Mutations in a minibinder against a beta/gamma crystallin

The target is a beta/gamma crystallin from Alphaproteobacteria.

Target sequence: MMRRLLAVVLSLAAGEVAAQETSFLLINGTAYPISQLAVSESDFNFWTPNVLRPPPIKAGERRQVTFNAPTTYCQADLQVGFADGGQPAVWRNLNLCTLSKIKLVYDRMTGMTTASYDD

Starting binder sequence: MSEEEKEVIEEAKYASLAGIYAALKEYFRLVKEETDPEIREELREVYVRIGEIAYKRFGYVAKEIQ

Predicted complex (target, then binder):
């Protein structure tokens, strides 16, 4: 009973909260064209739709990414799809509260994902 | 499904993205913590319905509860 009443109250309270416009510069440091990007707060796995518009981000290119987030993402995961049909890759625990520039590095042979940061 | 739960689902049809996100987080926690299987299934049902609304309205994909 009390838990259900609390859930109703939380829904009502959250109805006035505005979405957050989140923006950062994505640098494609992988060897592959990036065509899809989904973002989630770390550990919750509530993924955006694809936030990229055509064309794909070529290897070495950069693009300003802007999307509406349901909250401020101080720990976020990036899930990337590639235009060449290769396996998607995930970068985890990136701080989008403080980072304005993120370079994604990926070794498809090992599956290792690495990010370089710039405040 | 209780009247309270029906009200939450109806409100989600018109809630902001931030409101839906907060509700999904709370229901995910409630389902994980509930020990009564009948109540847990009711809570899980609400979570699923709100997740369907989030997908239809905003394209967001919510985590499944196991």
């Amino acid at each position: 009973m009390m838990r259900r009443l609390l859930a109703v109250v939380l829904s009502l309270a959250a109805g006035e909260v505005a979405a957050q416009e989140t923006s950062f510069l994505l640098i494609n440091g992988t060897a592959y064209p990036i065509s899809q990007l989904a973002v989630s707060e770390s550990d919750f796995n509530f993924w955006t739709p694809n936030v990229l518009r055509p064309p794909p981000i070529k290897a070495g290119e950069r693009r300003q990414v802007t999307f509406n987030a349901p909250t401020t993402y101080c720990q976020a995961d990036l899930q990337v799809g590639f235009a060449d049909g290769g396996q998607p890759a995930v970068w985890r625990n990136l701080n989008l509260c403080t980072l304005s520039k993120i370079k994604l590095v990926y070794d498809r042979m090992t599956g290792m994902t690495t990010a370089s940061y710039d405040d | 499904m209780s009247e309270e739960e029906k009200e939450v689902i109806e409100e989600a049809k018109y809630a902001s993205l931030a409101g839906i996100y907060a509700a999904l987080k709370e229901y995910f926690r409630l389902v994980k913590e509930e020990t009564d299987p009948e109540i847990r299934e009711e809570l899980r049902e609400v979570y699923v319905r709100i997740g369907e609304i989030a997908y239809k309205r905003f394209g967001y994909v919510a985590k499944e509860i196991q």

All the structures and effects described here are computed, by assessing the interfaces of predicted complexes, and none is measured.

Applied to the starting binder, L17M/V61A is predicted to be detrimental to binding. Leu17, on the binder's second helix, rests against the target's Phe46 and Pro70, whereas methionine keeps only Pro70. Binder position 61, on a short strand, holds its main-chain hydrogen bond to target Trp47 with either side chain, but packing around target Phe44 and Phe46 rearranges. A more flexible side chain at 17 or a poorer strand former at 61 could be responsible, and neither is kept.

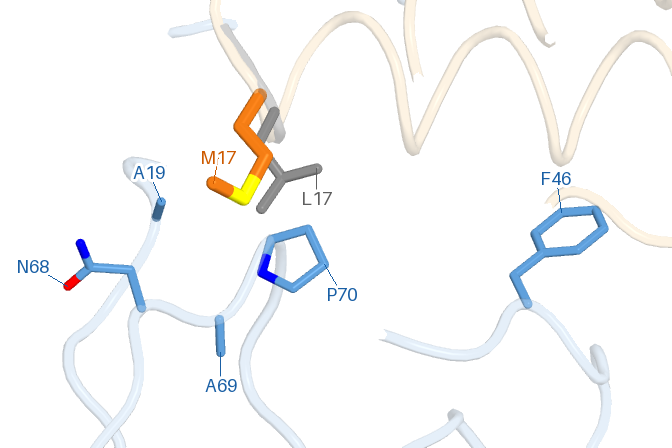
L17M is shown with the old side chain in gray, the new one in orange, and target residues including Phe46 and Pro70 in blue. Only one of the repeated predictions is pictured each time, with dashes for its possible hydrogen bonds; the description keeps to bonds found in a majority of the models.

The next mutant is E34L/I39F, and it is predicted to bind far more loosely than the starting design. The binder's Glu34 lies in a loop with no stable target contact, and its Ile39, on the third helix, only grazes target Arg4. The mutant cannot be placed reliably on the target, a result those sparse contacts do not explain.

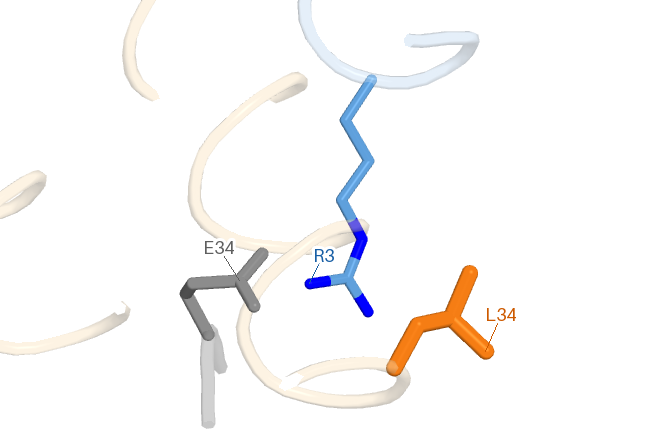
E34L is overlaid on the earlier pose, near target Arg3.

K25Y/A62I brings a large loss in predicted affinity, with no dependable binding mode. Binder Lys25 forms a salt bridge with target Glu41 and lies along target Phe44, while binder Ala62 sits against target Phe46. Tyrosine removes the positive charge and isoleucine may crowd the phenyl ring, so either could do the damage.

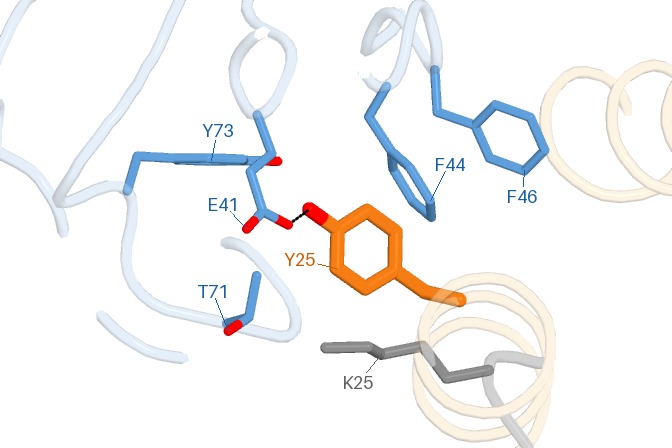
K25Y is shown with target Glu41, Phe44, Phe46, Thr71 and Tyr73.

The calculation estimates that A23L/E34D greatly diminishes binding. The binder's Ala23, on the second helix, just brushes target Ser11, and its Glu34 has no regular partner. Leucine may be too large for position 23, but the mutant gives no trustworthy complex in which to check that.

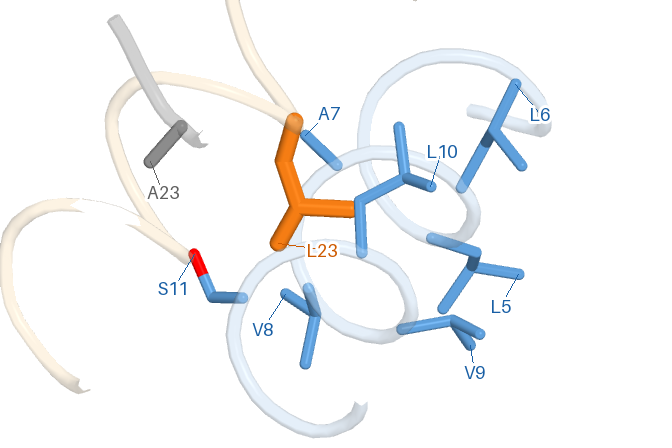
A23L is overlaid on the earlier pose, beside target residues Leu5 to Ser11.

With E34Q/A54P, the predicted interaction is severely undermined, and the binder's placement becomes uncertain. Ala54, on its third helix, normally touches target Phe46. Proline lacks the amide hydrogen a helix needs and could distort this one, although the accompanying loop mutation may contribute.

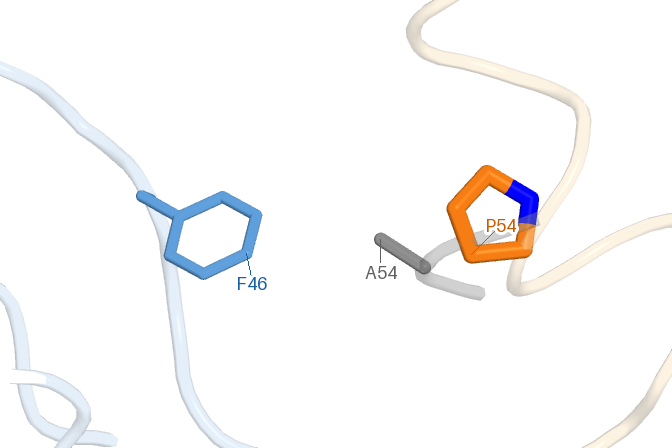
A54P is overlaid on the earlier pose, next to target Phe46.

The computed verdict on V8H/Y60M is that binding worsens. Tyr60, in the loop before the binder's strand, spreads across target Phe46, Trp47, Thr48, Pro49 and Pro70 and hydrogen bonds to the backbone of target Asn68. The mutant docks differently, with methionine meeting only target Phe44 and Phe46. Binder position 8, on the first helix, loses just a glancing contact with the target's own Val8, so the missing aromatic ring is the likelier cause.

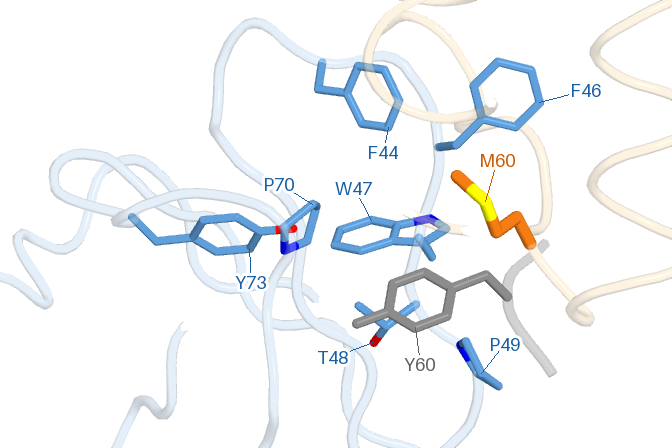
Y60M is shown with target residues including Phe44, Phe46, Trp47, Pro49 and Pro70.

Applied to the still unchanged starting binder, A18I/V61N is predicted to be highly detrimental, leaving no well-defined complex. Binder Ala18 lightly touches target Val17 and Pro70, and binder Val61 pairs with the backbone of target Trp47. Both mutations may work against the local structure, since isoleucine favors a helix less than alanine does, and asparagine favors a strand less than valine does.

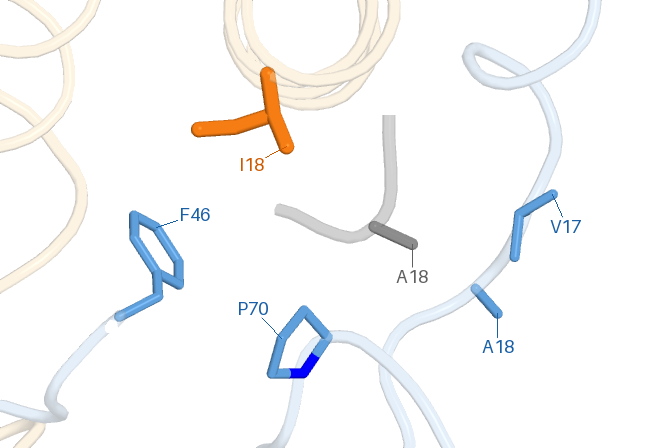
A18I is overlaid on the earlier pose, with target Val17, Ala18, Phe46 and Pro70.

For L17A/A62S, the prediction is a binder about as tight as the starting design. Alanine at binder position 17 gives up target Phe46 and scarcely reaches target Pro70, while serine at 62 still sits on Phe46. Neighboring contacts reshuffle, with binder Tyr47 picking up that ring as binder Tyr21 and Ala54 leave it. These exchanges may offset one another, and the starting design is retained.

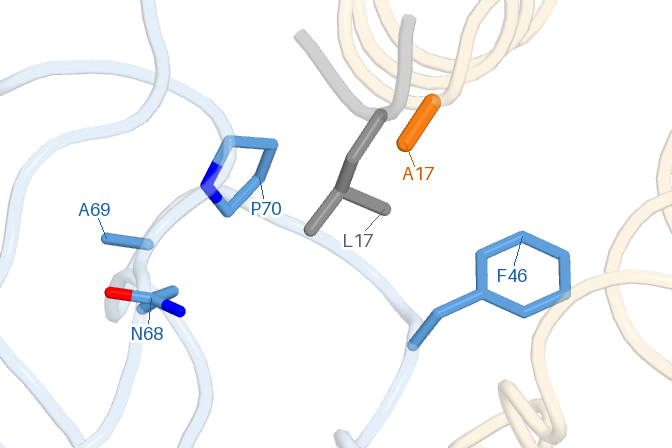
L17A is shown with target Phe46, Asn68, Ala69 and Pro70.

A18Q/G19Q brings a gain in predicted affinity. On the binder's second helix, Gln18 now lies against target Val17, Ala19 and Pro70, where alanine made only faint contact. Binder Gln19 merely skims target Leu10 and Gly15, though replacing glycine may steady the helix. Together these apparently outweigh losing the contacts of binder Leu17 with target Phe46 and binder Leu24 with target Phe44, along with the hydrogen bond from binder Tyr60 to target Asn68. This becomes the best design so far.

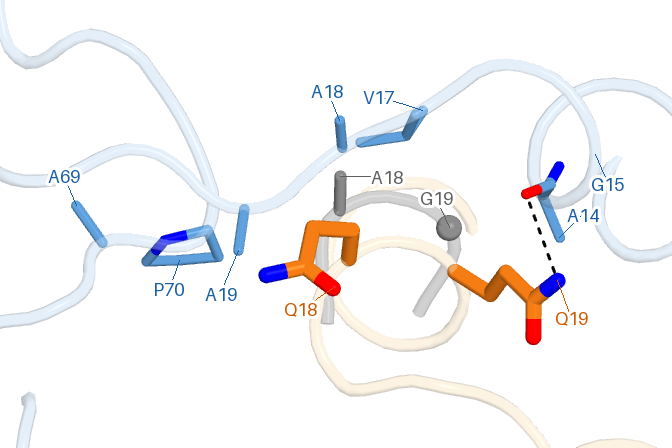
A18Q/G19Q is shown with target residues including Gly15, Val17, Ala19 and Pro70.

The calculation estimates that adding A22L diminishes binding. Binder Ala22 has no persistent target contact, and leucine only grazes target Ala13. Elsewhere, binder Leu17 recovers target Phe46, binder Tyr60 recovers its hydrogen bond, and binder Glu4 meets target Arg3. The contacts therefore do not account for the loss, and alanine stays.

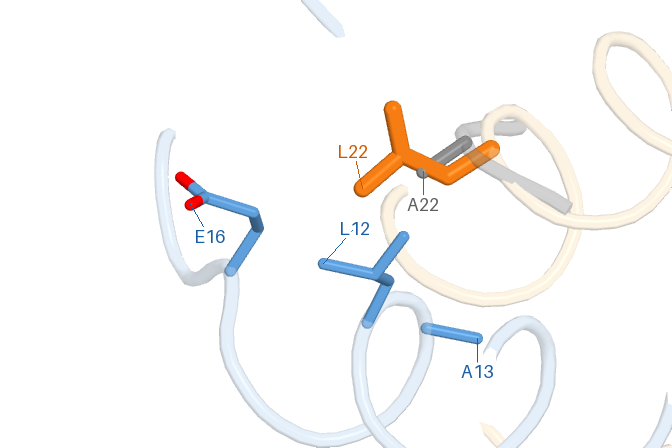
A22L is shown with target Leu12, Ala13 and Glu16.

With A23T, the modelled interaction is reinforced. In the best design so far, binder Ala23 rests on target Leu10, and threonine trades this for light contacts with target Val9 and Ser11. The gain belongs to this single mutation, although the contacts offer no clear reason for it. Perhaps a small polar side chain suits this edge of the interface. Thr23 is carried forward with both glutamines.

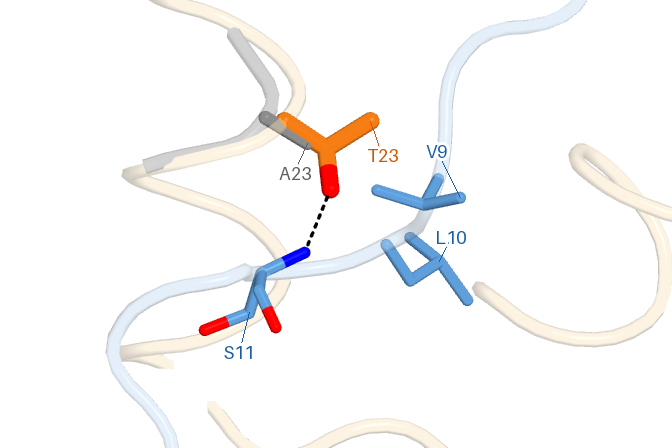
A23T is shown with target Val9, Leu10 and Ser11.

The computed verdict on I39V/K63E is improved binding. Like lysine, Glu63 on the binder's strand pairs with the backbone of target Asn45 and lies against Asn45 and Trp47, but it also hydrogen bonds to that tryptophan. A carboxylate can accept a hydrogen bond, which lysine's ammonium group cannot. Meanwhile binder position 39 loses its faint contact with target Arg4, and binder Gln18 comes off target Pro70. The new bond is a plausible source of the gain, but the mutations are not tested separately, and both are kept.

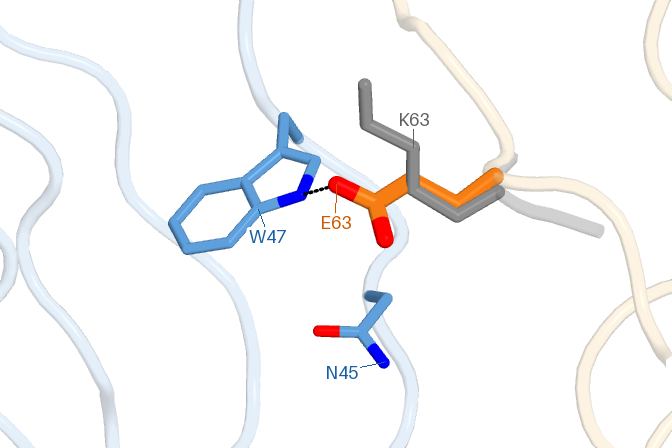
K63E is shown with target Asn45 and Trp47.

Applied to this updated binder, V8Y/E34Y is predicted to be highly detrimental, and no reliable docking emerges. Beforehand, binder Val8 has no consistent partner and binder Glu34 only brushes target Arg3, so the contacts explain little. Every mutant that replaces Glu34 has fared very badly, which hints at a role in the binder's own structure, though each carries a second mutation.

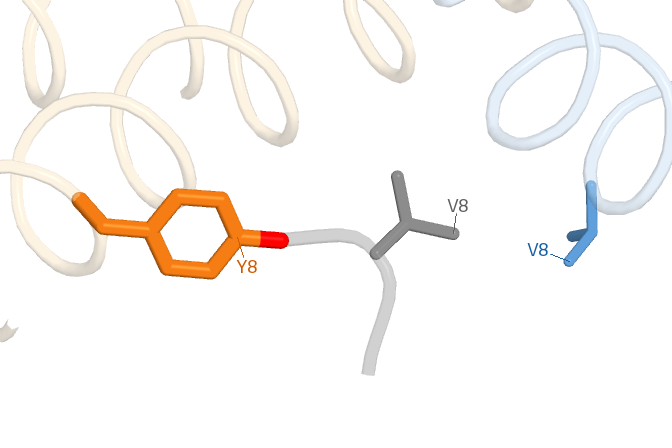
V8Y is overlaid on the earlier pose, near the target's Val8.

Next comes K25W/V61N, which is expected to bind far more loosely than the best design so far. The binder adopts a different orientation. Its Trp25 lies on target Thr48, Pro49 and Ala69, and the salt bridge to target Glu41 is gone. Its Asn61 touches target Pro54 and no longer pairs with target Trp47. Losing both polar anchors probably costs more than the new packing returns.

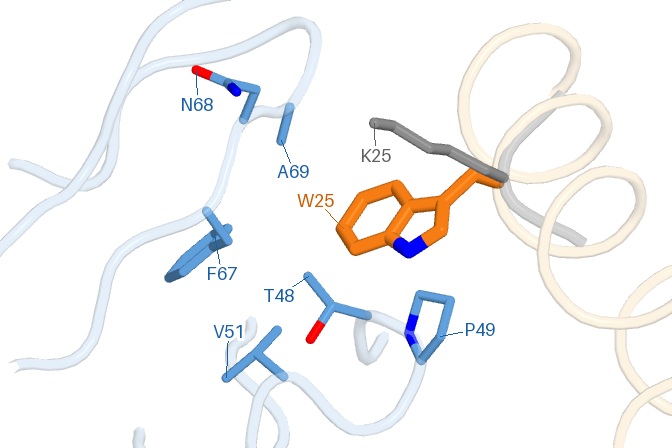
K25W is shown with the old binder overlaid on the new pose, near target Thr48, Pro49 and Ala69.

Q18G/A54L leaves predicted affinity about level. Glycine at binder position 18 gives up packing against target Ala19, and leucine at 54 loses the contact alanine had with target Phe46. The binder shifts so that its Lys25, Phe28 and Tyr47 meet that ring while its Tyr60 leaves it. This repacking may compensate, but neither mutation is adopted.

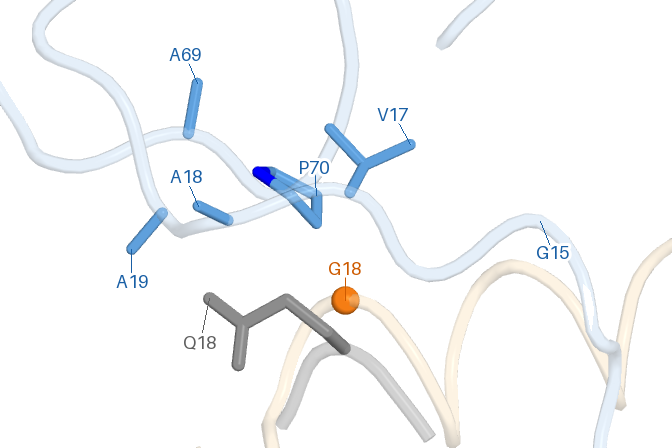
Q18G is shown with target residues including Val17, Ala19 and Pro70.

The calculation estimates that Q18A/K25H sharply diminishes binding. In a shifted complex, binder Ala18 meets target Asn68 instead of Ala19, and binder His25 lies against target Phe44, Phe46 and Tyr73. Histidine, shorter than lysine and mostly uncharged, offers target Glu41 a hydrogen bond in place of the salt bridge. Binder Glu63 also loses target Trp47, and binder Phe28 loses target Asp43. Since the preceding mutant tolerates the removal of Gln18, suspicion falls mainly on K25H.

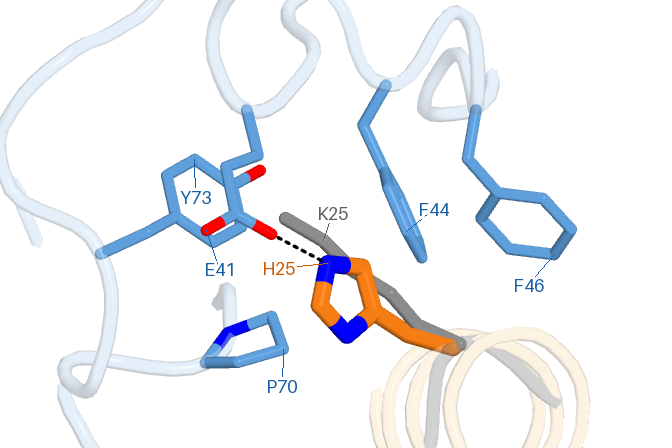
K25H is shown with the old binder overlaid on the new pose, near target Glu41, Phe44, Phe46 and Tyr73.

With Y21F/K25E, the predicted interaction is badly undermined, and the binder has no convincing position on the target. Binder Tyr21 hydrogen bonds to target Glu41 and nestles among target Phe44, Phe46, Pro70 and Thr71. Phenylalanine removes its hydroxyl, while glutamate at 25 turns a salt bridge into a likely repulsion. Target Glu41 thus loses both polar partners at once, and their contributions cannot be separated.

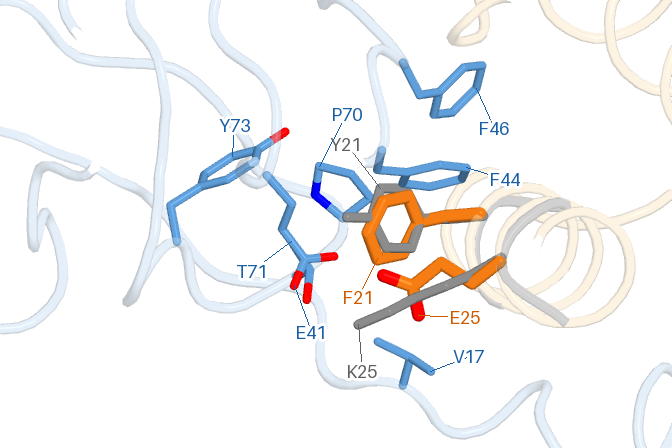
Y21F/K25E is overlaid on the earlier pose, with target residues including Glu41, Phe44, Phe46 and Pro70.

The best design overall carries A18Q/G19Q/A23T/I39V/K63E. It is predicted to bind far better than the starting design, and its interface is modelled with confidence.

Final binder sequence: MSEEEKEVIEEAKYASLQQIYATLKEYFRLVKEETDPEVREELREVYVRIGEIAYKRFGYVAEEIQ

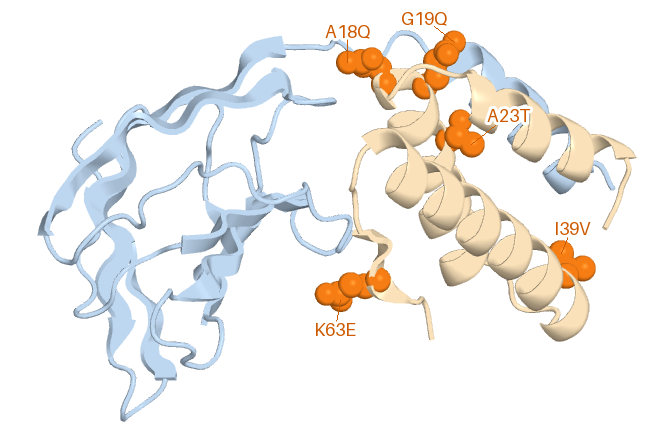
The final complex is shown with the target in pale blue, the binder in pale orange, and the side chains that differ from the start as orange spheres.

The predictions favor a binder that covers the target's Phe44, Phe46 and Pro70 with aromatic and aliphatic side chains. Binder Tyr21 and Tyr60 provide broad rings, supported by Leu17, Leu24, Phe28, Ala54 and Ala62, with some latitude at 17, 54 and 62. Beside this patch, target Glu41 appears to want a hydrogen bond donor at binder position 21 and a long, positively charged side chain at 25. The binder's strand should pair with target Trp47 and Asn45 through positions 61 and 63, preferably with a strand former such as valine at 61 and an acceptor such as glutamate at 63.

Along the binder's second helix, the predictions favor the glutamine pair at 18 and 19, alanine over leucine at 22, and threonine at 23. They argue against replacing the binder's Lys25, Tyr60, Val61 or Glu34, putting proline in its third helix, or adding large hydrophobic side chains at 23 or 62, although each of these warnings rests on mutations made in pairs.